# Side-chain replacements in a minibinder against a bacterial disulfide oxidoreductase

Target, a bacterial disulfide oxidoreductase (possibly a single domain): MNLKEVNMKITADTILEEILTNYPETIPILARYGFYGVSCPAEMWASLKIVAQSRGILLEPLLDDLNRAIGTN

Starting binder: SEEAEAYVREFKRFADRLLESPDPAYILRAARMMVRLYRIYRRVLPEAAEELREILIEVLEELREKAGYDEEIREILEEVEAE

The predicted pose of the binder on its target:
């Protein structure tokens, strides 16, 4: 976590498990990007960047929507 | 629905991949994660809950058999089956 940045709780480096556990309200947002749930155990411990890359999801719009949903940025 | 089918498909893939690689070092963590995912997904998509539950019970029973008896997996199964 970088306290110098504006209050972003989810970043490219945030682990998928942490997102799903701490912010289940993000699940409908992930579905809008075609993510319908974790499909392998390794994905649970992957960063959001890696998950997005493997699934062909644009990281910047996803990050914006996720942080907006959890009340940051 | 198409959305419900997508969640069920991805959950089944998770289960299958876990069973292909039953490394004892992470089996309990993975089992707990699948239960957590099931509980989250059944709230988001209740029409898929029965199929997700069936997948979860089957994978937990198979993990217990492959990894040997583990009291914690047994307790997890009892919770899921009571729901």
């Amino acid at each position: 976590m970088n306290l110098k940045e504006v209050n972003m709780k989810i970043t490219a480096d945030t682990i998928l498990e942490e997102i799903l556990t701490n912010y289940p309200e993000t699940i409908p947002i992930l579905a809008r990007y075609g993510f319908y749930g974790v499909s392998c155990p390794a994905e649970m411990w992957a960063s959001l960047k890696i998950v997005a890359q493997s699934r062909g999801i644009l990281l910047e719009p996803l990050l914006d929507d996720l942080n907006r949903a959890i009340g940051t940025n | 629905s198409e959305e419900a089918e997508a969640y069920v498909r991805e959950f089944k893939r998770f289960a299958d991949r876990l069973l292909e690689s039953p490394d004892p070092a992470y089996i309990l963590r993975a089992a707990r994660m699948m239960v957590r995912l099931y509980r989250i997904y059944r709230r988001v998509l209740p029409e898929a809950a029965e199929e997700l539950r069936e997948i979860l019970i089957e994978v937990l029973e198979e993990l217990r058999e492959k990894a040997g008896y583990d009291e914690e997996i047994r307790e997890i199964l009892e919770e899921v089956e009571a729901e």

All structures and binding effects described here were computed, and none was tested by experiment.

1. The first variant changed the binder's leucine 37 to alanine. In the second helix, this leucine had packed against the target's Leu20 and Val38. The variant was predicted to bind far less avidly than the starting design, which remained the incumbent. Alanine only grazed the target's Val38, Met44 and Trp45, the binder shifted, and its Phe14 lost a backbone hydrogen bond to the target's Ser39. The leucine's nonpolar bulk probably helped to seat the binder.

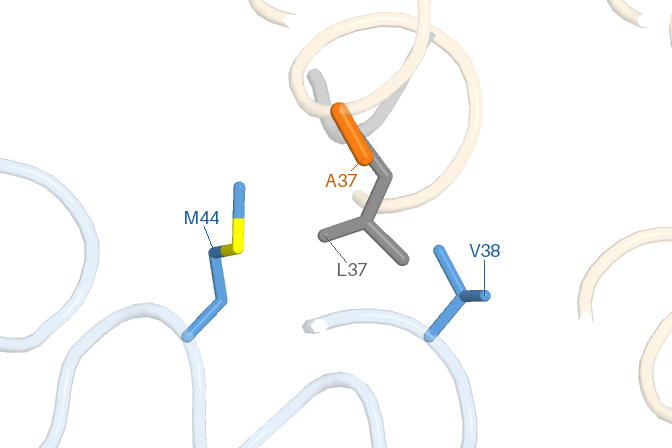
Leucine 37 to alanine near the target's Val38 and Met44, with the old binder laid onto the new pose, the old side chain gray, the new one orange and target residues blue. Each close-up shows one of several predicted models, with close polar atoms joined by dashes; some don't hold up in repeat predictions, and the text doesn't count them.

2. Arginine 17 of the binder's first helix was changed to serine. It had hydrogen-bonded to the target's Ser39, including its backbone, and rested against Cys40. The models predicted a probable gain in affinity, and the variant became the incumbent. Serine kept only the Cys40 contact. The lost hydrogen bonds do not explain an improvement, although they may have been worth less than the cost of immobilizing a long, charged side chain.

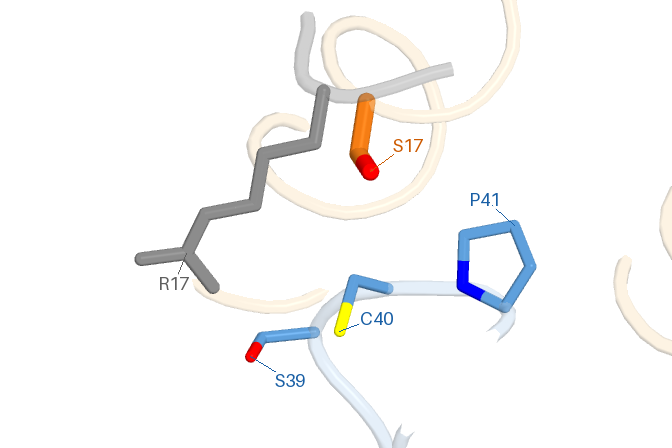
Arginine 17 to serine, with the target's Ser39, Cys40 and Pro41.

3. The binder's glutamate 10 was changed to tyrosine, together with isoleucine 40 to valine. In the incumbent, Glu10 lay against the target's Tyr36 and formed a salt bridge with Arg55, while Ile40 touched the target's Pro24 and Ile27. Looser binding was predicted, and the pair was discarded. Tyrosine packed against the target's Tyr36, Ser39 and Arg55 without the salt bridge, and valine kept the isoleucine's partners. Either the missing charge or the smaller nonpolar side chain could have been responsible.

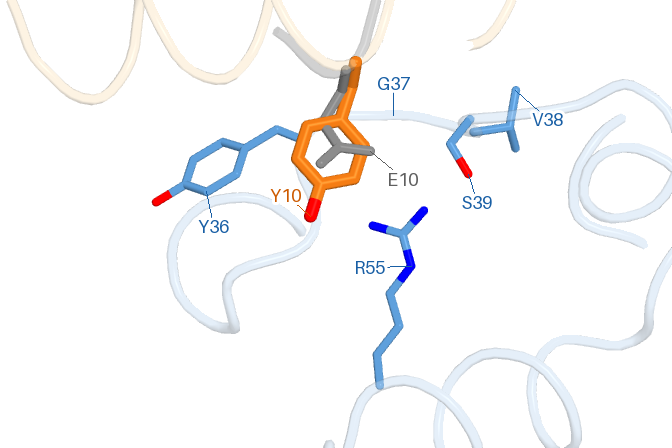
Glutamate 10 to tyrosine, with the target's Tyr36 to Ser39 and Arg55.

4. Arginine 29, in the binder's second helix, was changed to lysine. It had formed a salt bridge with the target's Glu17 and lain against Trp45. The variant was predicted to bind less avidly than the incumbent and was set aside. Lysine still touched Trp45 but made no salt bridge. Since both residues are positive, the reach and broad, flat tip of arginine probably mattered beyond its charge.

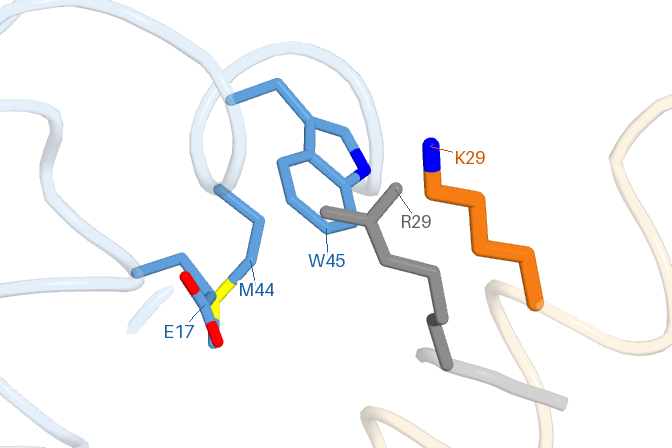
Arginine 29 to lysine, with the target's Glu17, Met44 and Trp45.

5. This variant combined glutamate 10 to lysine with leucine 37 to phenylalanine. The glutamate had engaged the target's Tyr36 and Arg55, and the leucine now only brushed Leu20, Ile27 and Val38. The prediction was a large loss of affinity, so the incumbent stood. The binder could not be placed reliably on the target. Repulsion between lysine and the target's Arg55, or crowding by the phenylalanine ring, was plausible, but the two could not be separated.

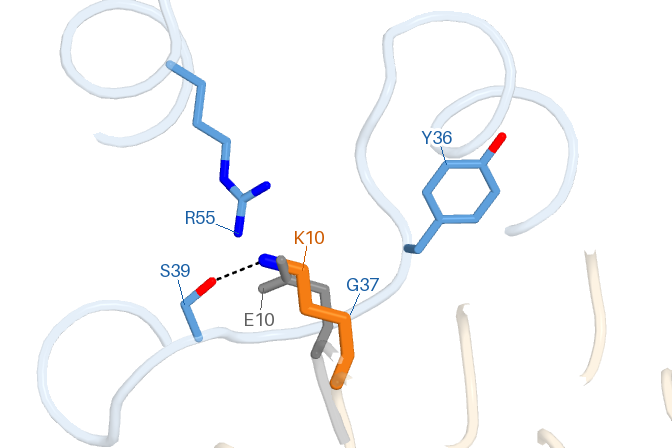
Glutamate 10 to lysine, with the target's Tyr36, Gly37, Ser39 and Arg55.

6. The binder's glutamate 10, partner of the target's Tyr36 and Arg55, was next changed to aspartate alone. Much looser binding was computed, and the replacement was rejected. Aspartate made only glancing contact with the target's Tyr36 to Ser39 loop and with Arg55. It carries the same charge on a side chain one methylene shorter, so it probably lacked the reach for packing and ion pairing. Aspartate is also less favorable in a helix.

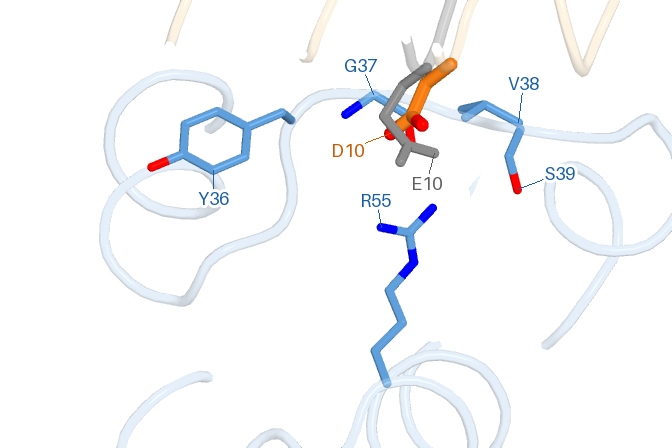
Glutamate 10 to aspartate, with the target's Tyr36 to Ser39 and Arg55.

7. Tyrosine 41 of the binder's second helix, which had rested on the target's Ile27, was changed to leucine. This variant was expected to bind less avidly, and the incumbent was retained. Leucine scarcely reached Ile27, although the binder's Tyr7 now touched it. The longer aromatic side chain apparently covered this nonpolar spot better.

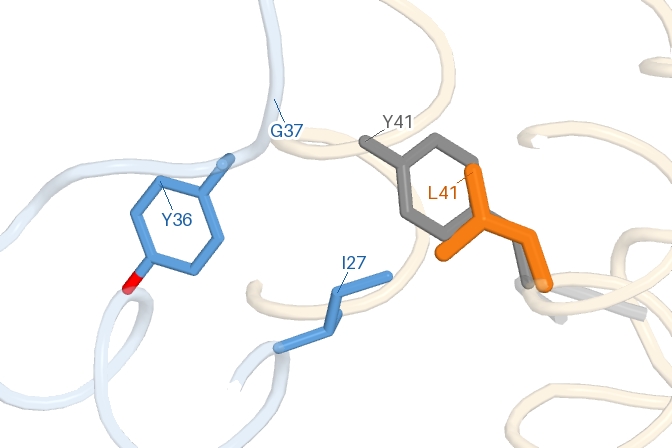
Tyrosine 41 to leucine, with the target's Ile27, Tyr36 and Gly37.

8. Tyrosine 7 of the binder's first helix was changed to threonine. Its ring had packed against the target's Tyr36. The models predicted a loss of affinity, and the variant was dropped. Threonine hardly touched Tyr36, and packing changed elsewhere, with the binder's Met33 leaving the target's Leu20. These changes did not single out a cause, though threonine's branched side chain may have suited the helix poorly.

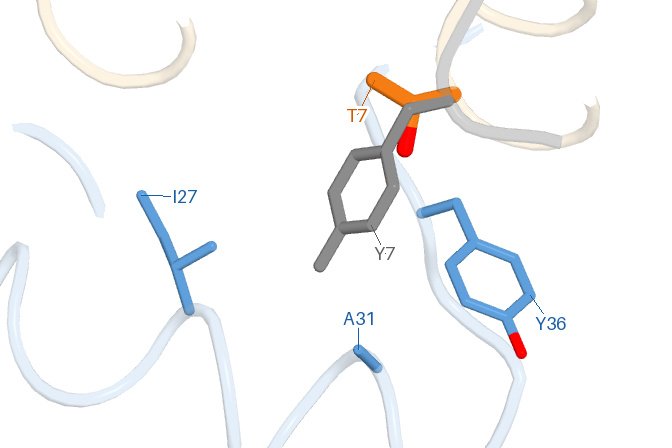
Tyrosine 7 to threonine, with the target's Ile27, Ala31 and Tyr36.

9. The same tyrosine 7, still against the target's Tyr36, was changed to methionine. The computed result was looser binding, which left the incumbent in place. Methionine also only skimmed Tyr36, while the binder's Glu10 and Leu37 gained contacts with the target's Gly37 and Val38, respectively. The contacts gave no firm explanation, but a flexible chain making so little contact may have offered no return for its bulk.

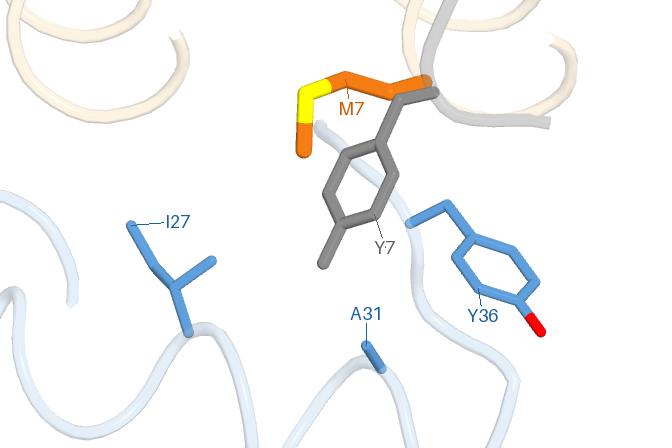
Tyrosine 7 to methionine, with the target's Ile27, Ala31 and Tyr36.

10. Alanine 30 of the binder's second helix, in only faint contact with the target's Met44, was changed to leucine. The variant was predicted to bind less avidly than the incumbent and was not kept. Leucine did pack against the target's Pro41 and Trp45. The added contact may have come at the price of crowding, in a place where the helix needed to lie close.

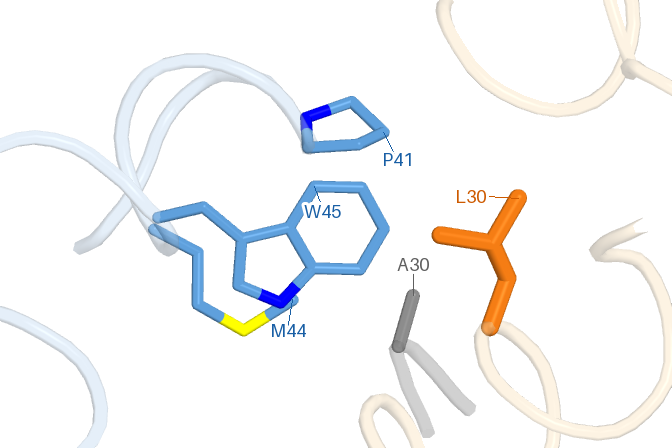
Alanine 30 to leucine, with the target's Pro41, Met44 and Trp45.

11. The binder's methionine 33, one helical turn further on, was changed to serine. It had packed against the target's Glu17, Leu20 and Met44. The predictions pointed to a gain in affinity, and this variant became the incumbent. Serine hydrogen-bonded to the target's Glu17 and Trp45 while still touching Met44. A small hydroxyl probably satisfied these polar groups better than methionine could, enough to outweigh the accompanying loss of the salt bridge between the binder's Glu10 and the target's Arg55.

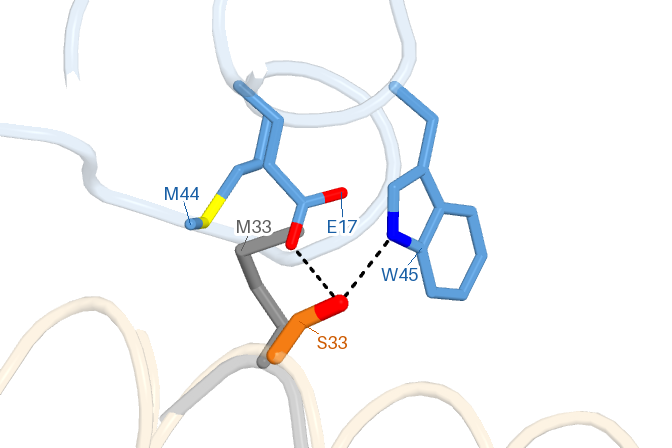
Methionine 33 to serine near the target's Glu17, Met44 and Trp45, with the old binder laid onto the new pose.

12. Glutamate 3, near the binder's amino terminus and against the target's Tyr36, was changed to phenylalanine. Predicted binding held about steady, and the incumbent was kept. Phenylalanine touched the same tyrosine, so an aromatic ring apparently offered no net advantage at this end of the helix.

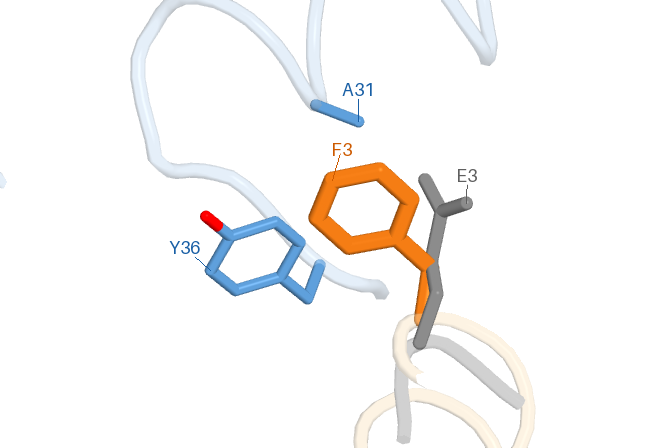
Glutamate 3 to phenylalanine, with the target's Ala31 and Tyr36.

13. The binder's serine 17 was changed to glycine, along with serine 33 to glutamate. Ser17 had lightly touched the target's Ser39, Cys40 and Pro41, while Ser33 had hydrogen-bonded to Glu17 and Trp45 and packed against Met44. The variant was expected to bind far less avidly and was rejected. Glycine made no lasting contact. Glutamate lost serine's hydrogen bonds and brought its negative charge close to the target's Glu17. Repulsion was a likely contributor, but glycine could also have loosened the first helix.

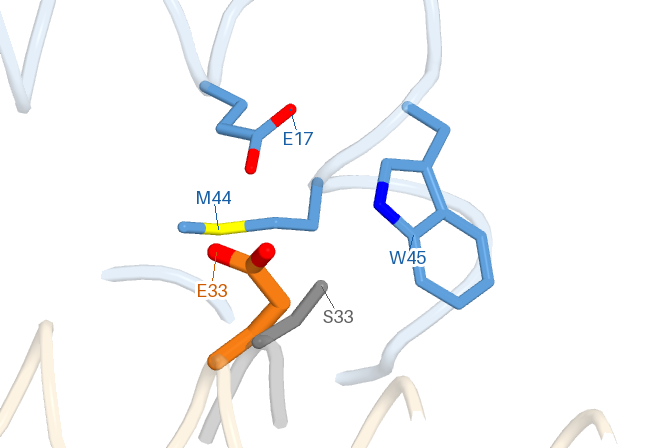
Serine 33 to glutamate, with the target's Glu17, Met44 and Trp45.

14. The binder's glutamate 3, still resting on the target's Tyr36, was changed to leucine. A loss of affinity was predicted, so glutamate stayed. Leucine touched Tyr36 just as glutamate and phenylalanine had, and the contacts did not account for the difference.

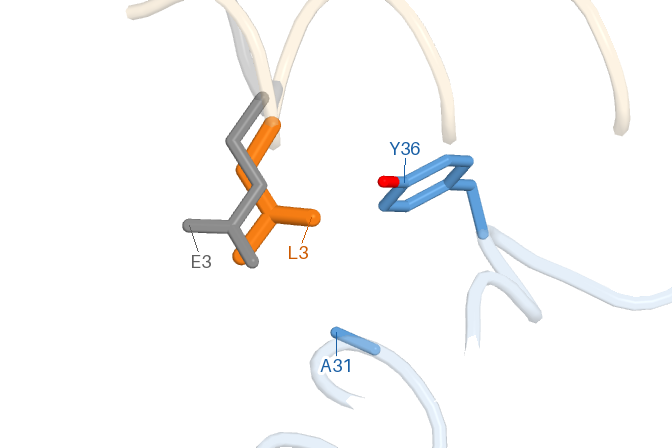
Glutamate 3 to leucine, with the target's Ala31 and Tyr36.

15. Arginine 36 of the binder's second helix was changed to threonine. It had packed against the target's Glu17 and formed a salt bridge with it. Modeled binding was essentially unchanged, and the incumbent stood. Threonine gave up Glu17 and touched the target's Met44 instead. Either the new packing compensated, or this salt bridge contributed little.

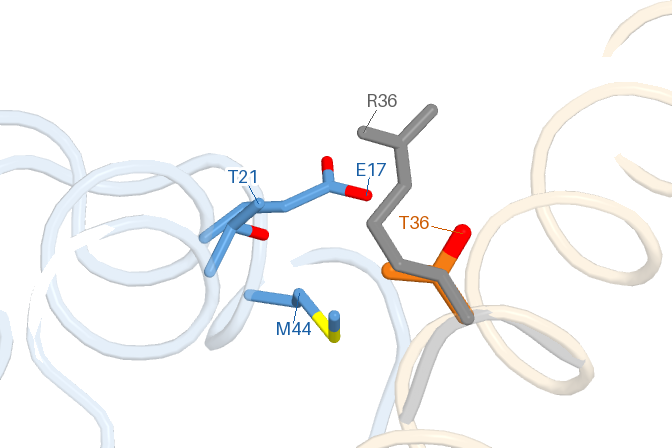
Arginine 36 to threonine, with the target's Glu17, Thr21 and Met44.

16. Arginine 13 of the binder's first helix, which only just reached the target's Ser39, was changed to tyrosine. The variant was expected to bind about as well as the incumbent and was not adopted. Tyrosine packed against Ser39, and the binder's Glu10 regained its salt bridge with the target's Arg55. The contacts did not reveal why these additions brought no benefit.

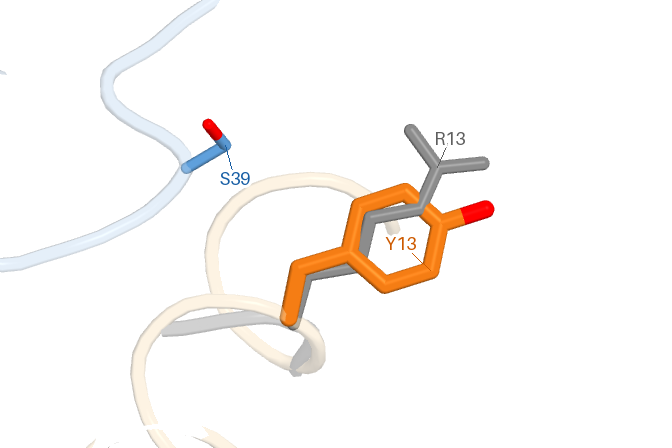
Arginine 13 to tyrosine, with the target's Ser39.

17. The binder's phenylalanine 14 and tyrosine 26 were both changed to lysine. Phe14 had packed against the target's Val38 to Pro41 and Met44, with a backbone hydrogen bond to Ser39, and Tyr26 had covered Pro41 and Trp45. The models predicted a large loss of affinity, and the incumbent was retained. No dependable bound arrangement emerged. Charged chains probably could not substitute for rings on this largely nonpolar surface, though the share of each replacement was unknown.

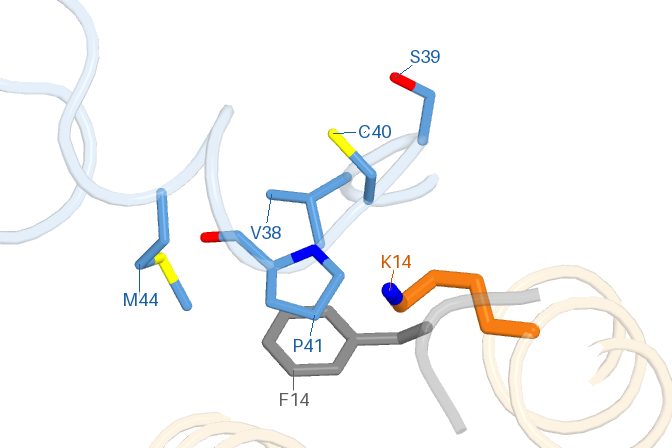
Phenylalanine 14 to lysine, with the target's Val38 to Pro41 and Met44.

18. The binder's tyrosine 7 was changed to alanine, together with glutamate 71 to proline. Tyr7 had by now packed against the target's Ile27, Tyr36 and Gly37, whereas Glu71, in the fourth helix, made no steady target contact. Tighter binding was predicted, and the variant became the incumbent. Alanine only grazed the target's Tyr36, and proline remained out of contact. The binder's Glu10 recovered the target's Tyr36 and Arg55, and its Arg13 packed against Ser39. Compact, helix-favoring alanine may have let the first helix settle as threonine and methionine had not, but those were tried in an earlier incumbent, and proline may have acted through the fold. Neither replacement could be credited alone.

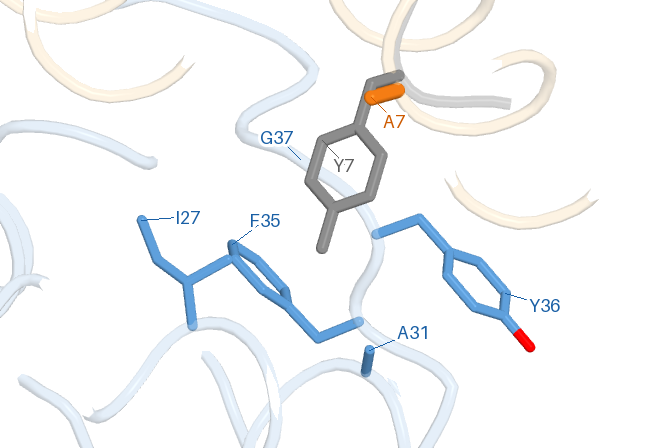
Tyrosine 7 to alanine, with the target's Ile27, Ala31 and Phe35 to Gly37.

Variant 18 was the best design overall. It carried tyrosine 7 to alanine, arginine 17 to serine, methionine 33 to serine and glutamate 71 to proline. It was predicted to bind far better than the starting design, with a confidently modeled interface.

Final binder: SEEAEAAVREFKRFADSLLESPDPAYILRAARSMVRLYRIYRRVLPEAAEELREILIEVLEELREKAGYDPEIREILEEVEAE

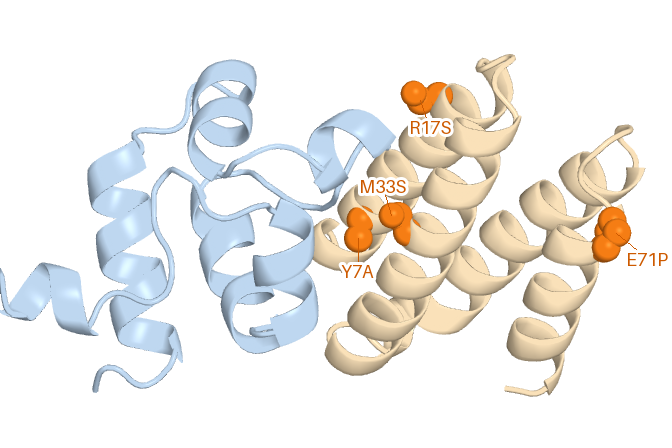
The final complex, with the target pale blue, the binder pale orange and the side chains that differ from the start as orange spheres.

Taken together, the predictions favored nonpolar side chains on the binder's first two helices, fitted to the target's surface. Phe14 covered the target's Val38 to Pro41 loop and Tyr26 its Pro41 and Trp45, although these rings were tested only together. Leucine was preferred to alanine at binder position 37, against the target's Val38 and Met44, and tyrosine to leucine at position 41, against Ile27. Small residues were favored elsewhere on the binder: serine at 17 beside the target's Cys40, alanine at 30 beside Pro41 and Trp45, and serine at 33, hydrogen-bonded to Glu17 and Trp45. Alanine at 7 was supported only in combination with proline at 71.

Among charged binder residues, the models preferred glutamate at 10, within reach of the target's Arg55, and arginine at 29, which in the final design lay against Trp45 without its earlier salt bridge. Positions 13 and 36 each tolerated a replacement, and position 3 tolerated phenylalanine but not leucine. The predictions argued against shortening the side chains at 10, 37 and 41, enlarging the one at 30, or placing threonine or methionine at 7. On the weaker evidence of paired replacements, they also argued against lysine on the nonpolar patch and against like charges beside the target's Glu17 or Arg55.